A tryptophan sits on a short helix of the target, the N-terminal domain of a bifunctional DNA primase/polymerase from Actinomycetes, beside loops that carry both nonpolar and charged side chains. A helical minibinder of 70 residues was varied against this surface. All structures and binding outcomes described here are predictions, with no experimental measurement behind them.

Target sequence: MTNGLECALACVERGWPVVPGALWHNDNYMDPVFGREWESLELCPADMAVTDEDLVRLWWPVLPSRLMRSTLVVTVADLVAVALELDRAEHLVTLKAFTADPTPVVVVPAFERPAVFLLSSSRGLSREEIFPIGATVPLPPSVVEGREVSWLSPMADCEELMTGEQLSLLMM

Starting binder: SILEDLLKILDNADDMDEDELYSLWKVIFYGSFESYKEAEKSGSGKEVKKKIKEVVDKFNEVLKKWKERQ

Modelled complex:
Amino acid sequence: MTNGLECALACVERGWPVVPGALWHNDNYMDPVFGREWESLELCPADMAVTDEDLVRLWWPVLPSRLMRSTLVVTVADLVAVALELDRAEHLVTLKAFTADPTPVVVVPAFERPAVFLLSSSRGLSREEIFPIGATVPLPPSVVEGREVSWLSPMADCEELMTGEQLSLLMM
Amino acid sequence: SILEDLLKILDNADDMDEDELYSLWKVIFYGSFESYKEAEKSGSGKEVKKKIKEVVDKFNEVLKKWKERQ
């Protein structure tokens, strides 16, 4: 995905709820319209998330590419997020069973556990870093604390989300 | 409705300063989300989306004129 709008459209096509985020520019978060200082990545509350293409096209205006970088997916009952250490995730994404039917994995360098797996359920996982419902996960090409978010397993290569049980088996 | 009120405000927005436009942007942004969520409950989401588009298009035109006179 080359910009935040393209990323958001890909998400809503899959029924994933999204919100726009603040932009990172000049060592600060900024609002995307006036460039005023913003205190965090979160431009709006997660409960404002939408799955509607028309609203996405209205709220993610086309601006210079550096200003339209932030799309956040919001976790719900059937879209969950689990964070793992980067080394562990890098190993898992090379496994034959993973590559046969992959799940999206994003690397957020600013997180303590940078590798975020998107799953259809958390069932089968112990209390590792499972994100609560309503949490936000920044997607590429978002910038978080001055560091670019990237795909370890691109959503474009994934037809369905892996379950927590499937991921747990890979981690055994 | 808040969307109709916003359209009236936008008809008279050509001389707004940056602070006024910043406040208006936030009202449009959050207000359009709230209006859409309410309209979905009543089955009028399609009509509300058209109104939101009208509001956003007008705001973008006001913003463009403001940028040109800066």

In the starting model, the binder's second helix ran from target Phe34 and Arg36, past Met48, to the tryptophan, Trp59. Its third helix met target Asp52, Asp54, Leu55 and Leu58, and also reached Phe34. Mutations always refer to the binder, and each mutant was made from, and compared with, the best design so far.

## K37L + V56F

With K37L + V56F, the predicted affinity of the binder for the target rose. Binder Lys37 had touched target Met48 and hydrogen-bonded to the backbone of Ala49, whereas leucine made no lasting contact. On the third helix, Val56 had reached only target Leu58, but phenylalanine also met Trp59. The larger ring plausibly covered more nonpolar surface, although the mutations were not tested separately. Both were carried forward.

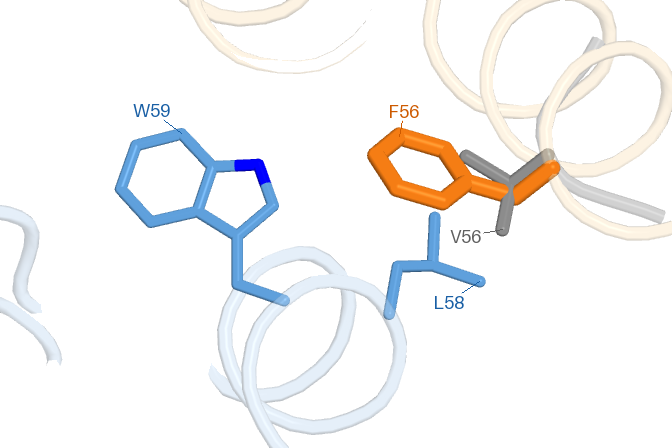
V56F beside target Leu58 and Trp59, with the old side chain gray, the new one orange and target residues blue. These views use one predicted model apiece and draw its polar contacts as dashes; some don't hold up in repeat predictions, and the text doesn't count them.

## Y22M + W66F

Modeling suggested that, upon Y22M + W66F, the binder gained a great deal of affinity. Binder Tyr22 had rested against target Phe34 and Arg36, while methionine lay along Asp31, Pro32 and Val33. Its flexible chain may have followed this loop better than a rigid ring. At binder position 66, phenylalanine kept the tryptophan's contact with target Phe34. Both mutations joined the best design so far.

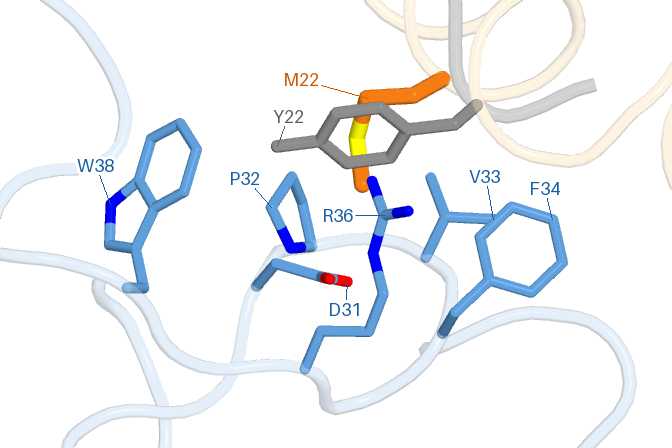
Y22M beside target Asp31, Pro32, Val33, Phe34, Arg36 and Trp38.

## W25L + F29V

When W25L + F29V was modeled, the complex was greatly destabilized. Binder Trp25 had covered target Pro32 and Val33, but leucine only grazed Val33. Binder Phe29 had sat among target Pro20, Cys44, Met48 and Trp59, of which valine reached only Trp59. The smaller side chains probably left nonpolar space unfilled, and the mutant was discarded.

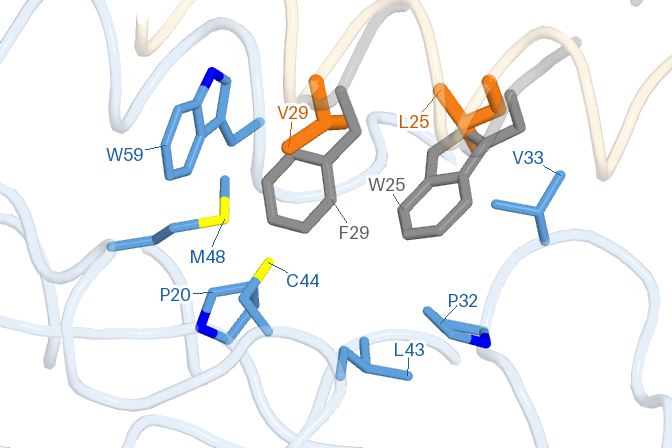
W25L and F29V with target Pro20, Pro32, Val33, Cys44, Met48 and Trp59.

## F29K + K49N

The F29K + K49N mutant was set against the best design so far, and its predicted binding was far inferior. It could not be placed reliably on the target, so its contacts are unknown. Lysine put a charge where binder Phe29 had occupied a nonpolar pocket, and asparagine removed the charge with which binder Lys49 had formed salt bridges to target Asp52 and Asp54. Either could have been costly, and neither was kept.

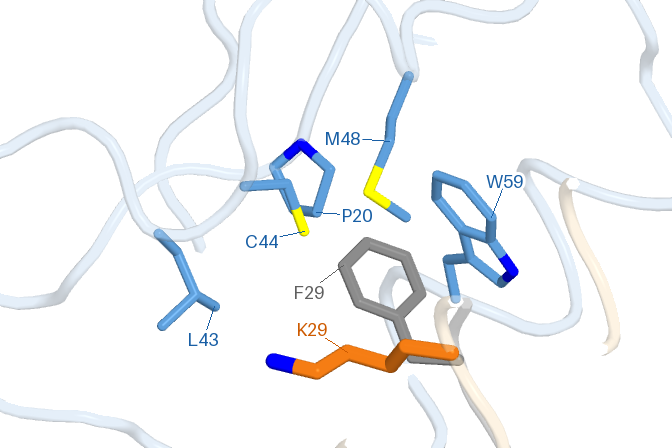
F29K with target Pro20, Leu43, Cys44, Met48 and Trp59.

## F33T + Y36F

What F33T + Y36F did to predicted binding was weaken it sharply. Binder Phe33 had spanned target Met48, Val50 and Trp59, and the small, polar threonine no longer reached Val50. Phenylalanine at binder position 36 kept the tyrosine's contacts with target Asp52 and Leu55, while binder Ser32 lost its hydrogen bond to target Trp59. The contacts pointed more toward position 33, without proving it responsible. The pair was dropped.

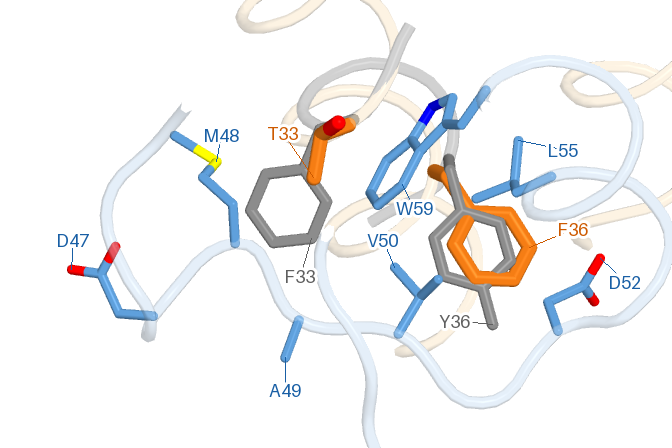
F33T and Y36F with target Met48, Val50, Asp52, Leu55 and Trp59.

## M22Y + F56V

With M22Y + F56V, which restored two starting residues, the computed affinity fell steeply. Binder Tyr22 returned to target Phe34 and Arg36, leaving the Asp31 to Val33 stretch, and binder Val56 held Leu58 but lost Trp59. Since Leu37 and Phe66 remained in the binder, at least one of Met22 and Phe56 evidently mattered. Both were retained.

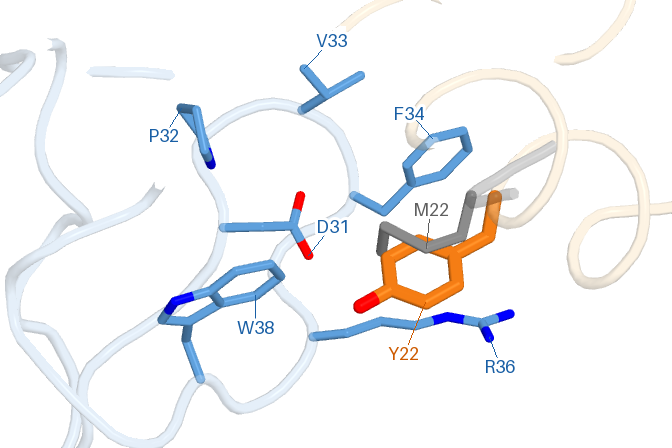
M22Y beside target Asp31, Pro32, Val33, Phe34 and Arg36.

## W25V + K64W

Modeling suggested that, upon W25V + K64W, the binder lost much of its affinity. Valine at binder position 25 touched target Val33 but not Pro32, a ring well suited to lying against tryptophan. On the third helix, Trp64 met target Pro64 just as lysine had, so its bulk found no new partner. The mutant was set aside.

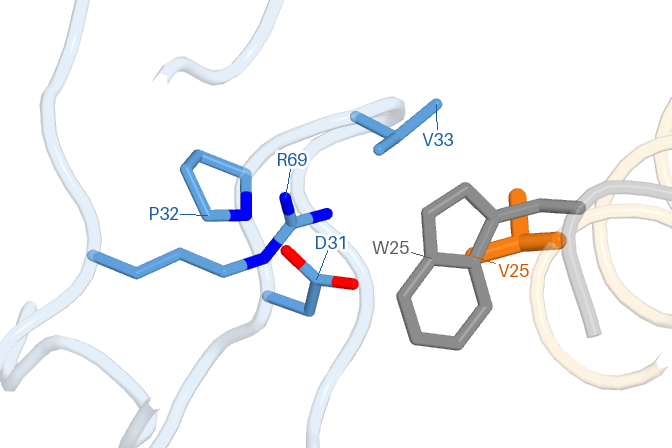
W25V near target Asp31, Pro32, Val33 and Arg69.

## Y36I + F56V

When Y36I + F56V was modeled, the complex became much less stable. Isoleucine at binder position 36 kept target Leu55 but lost Asp52. Binder Val56 this time touched both Leu58 and Trp59 of the target, though presumably over less area than phenylalanine. Binder Ser32 also lost its hydrogen bond to Trp59. Both aromatic residues were left in place.

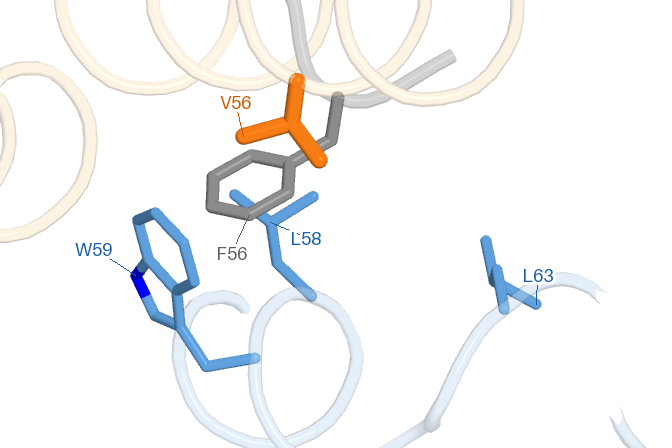
F56V beside target Leu58, Trp59 and Leu63.

## L21A + N60H

Compared with the best design so far, the L21A + N60H mutant showed inferior predicted binding. Binder Ala21 still touched target Phe34, and binder His60 kept the asparagine's contacts with target Leu63 and Pro64. Elsewhere, binder Asp19 lost its salt bridge to target Arg36, and binder Leu63 parted from Phe34. Thinner packing around Phe34 may have contributed. Neither mutation was adopted.

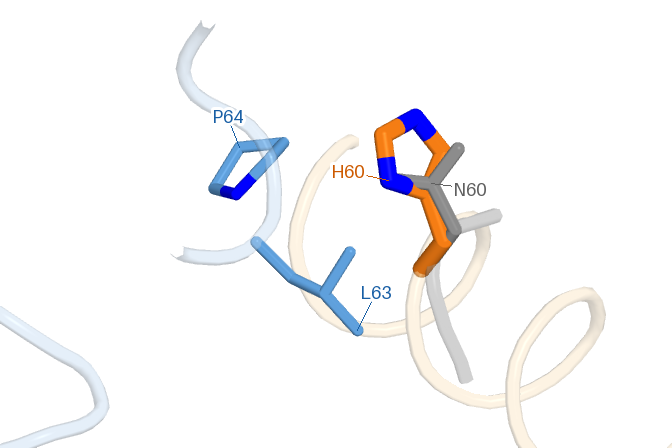
N60H beside target Leu63 and Pro64.

## E18L + F33M

E18L + F33M was predicted to weaken binding greatly. Leucine at binder position 18 stayed against target Phe34 but could not replace the glutamate's salt bridge to Arg36. Binder Met33 kept target Met48 and Trp59 but exchanged Val50 for Pro20 and Cys44, intruding on the pocket of binder Phe29, which lost Met48. Both the missing charge and the rearranged packing were plausible causes, and the mutant was discarded.

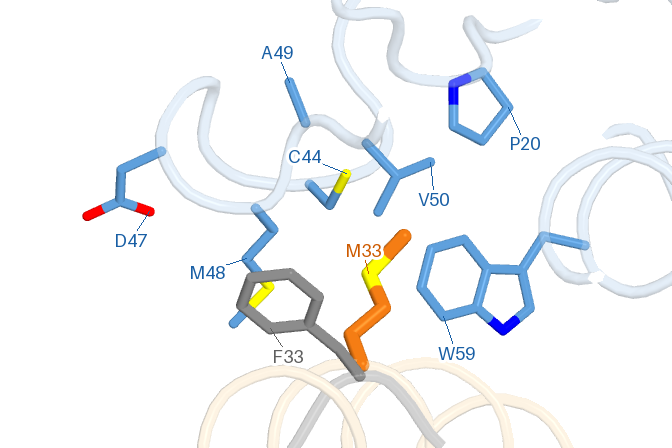
F33M among target Pro20, Cys44, Met48, Val50 and Trp59.

## F29L + Y36F

With F29L + Y36F, the predicted affinity fell. Binder Leu29 kept target Cys44, Met48 and Trp59 but fell short of Pro20, suggesting that it filled the pocket only partly. Binder Phe36 again preserved the contacts with target Asp52 and Leu55, while the salt bridge from binder Asp19 to target Arg36 disappeared. The pair was not kept.

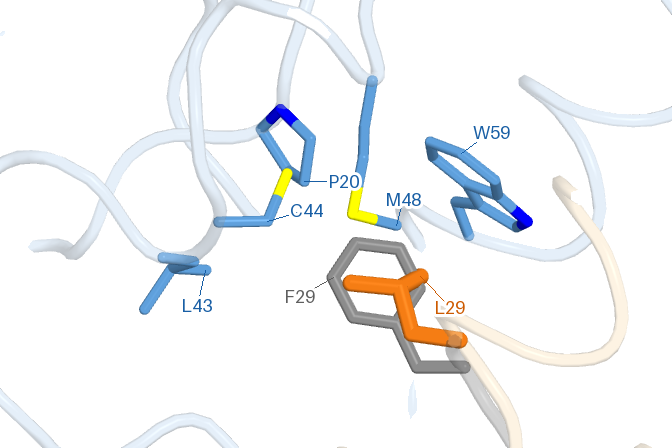
F29L among target Pro20, Leu43, Cys44, Met48 and Trp59.

## F29Q + F56I

Modeling indicated that F29Q + F56I cost the binder much of its affinity. Binder Gln29 only brushed target Cys44, Met48 and Trp59, offering a polar amide to nonpolar surroundings. Binder Ile56 made similarly faint contact with target Leu58 and Trp59. Losing both rings around Trp59 probably loosened the interface, and binder Met22 also shifted to target Phe34 and Arg36. Both phenylalanines were retained.

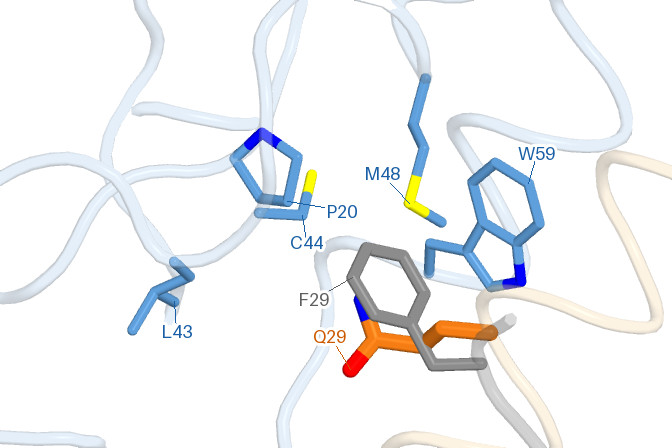
F29Q among target Pro20, Leu43, Cys44, Met48 and Trp59.

## Y36F + N60Q

When Y36F + N60Q was modeled, the stability of the complex was essentially unaffected. Binder Phe36 kept target Asp52 and Leu55, and binder Gln60 kept target Leu63 and Pro64. Unless the two effects cancelled, the tyrosine hydroxyl was dispensable, implying that the earlier losses with Y36F came mainly from F33T and F29L. The best design so far stood unchanged.

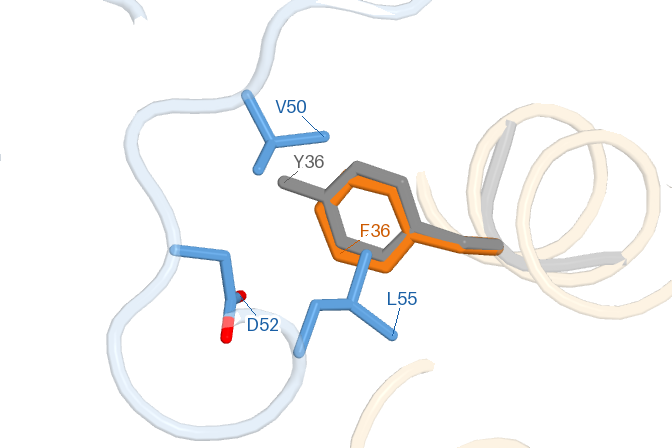
Y36F beside target Val50, Asp52 and Leu55.

## W25V + S32Y

The W25V + S32Y mutant proved far inferior to the best design so far in predicted binding. Binder Val25 touched target Val33 and Phe34 but again missed Pro32. Tyrosine at binder position 32 gave up the serine's hydrogen bond to target Trp59 and found no stable partner, perhaps being too bulky there. The binder shifted on the target, and its Phe29 lost Pro20. The mutant was dropped.

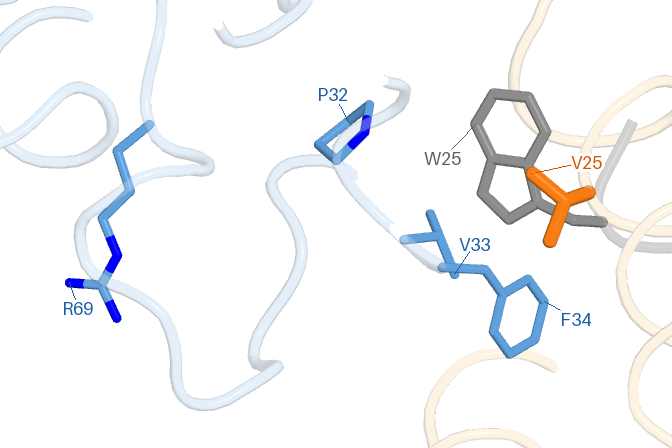
W25V near target Pro32, Val33, Phe34 and Arg69.

## F29Y + N60I

In the model, F29Y + N60I weakened binding substantially. Binder Tyr29 kept the phenylalanine's partners, target Pro20, Cys44, Met48 and Trp59, so those contacts did not explain the loss, although burying a hydroxyl could carry a cost. Binder Ile60 held target Leu63 but lost Pro64, and binder Phe56 lost target Leu58. Neither mutation was carried forward.

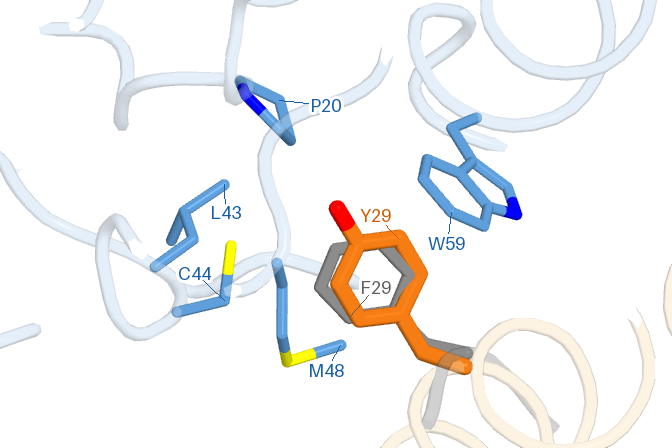
F29Y among target Pro20, Leu43, Cys44, Met48 and Trp59.

## The design and its site

The best design overall carried Y22M + K37L + V56F + W66F. It was predicted to bind far better than the starting binder, with a confidently modeled interface.

Final binder: SILEDLLKILDNADDMDEDELMSLWKVIFYGSFESYLEAEKSGSGKEVKKKIKEVFDKFNEVLKKFKERQ

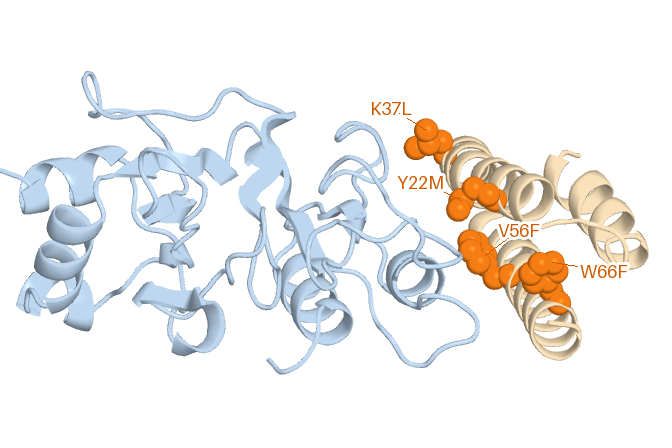
The whole final complex, with the target pale blue, the binder pale orange and side chains that differ from the start shown as orange spheres.

Because mutations came in pairs, preferences at single positions remain inferences. The predictions favored a nonpolar core around target Trp59, built from binder Phe29 toward Pro20, Cys44 and Met48, Phe33 toward Val50, and Phe56 toward Leu58, with a small Ser32 hydrogen-bonding to the tryptophan. Along the target loop from Asp31 to Phe34, they favored a flexible methionine at binder position 22 and a broad tryptophan at 25, with Leu21 and Phe66 against Phe34.

At the edges, the favored design paired binder Glu18 and Asp19 with target Arg36, and binder Lys49 with target Asp52 and Asp54. Binder position 36 appeared to accept tyrosine or phenylalanine, and position 60 asparagine or glutamine. The changes to avoid, on these predictions, were replacing the core phenylalanines with smaller or more polar residues, shrinking Trp25, enlarging Ser32 and removing the charges that complemented the target.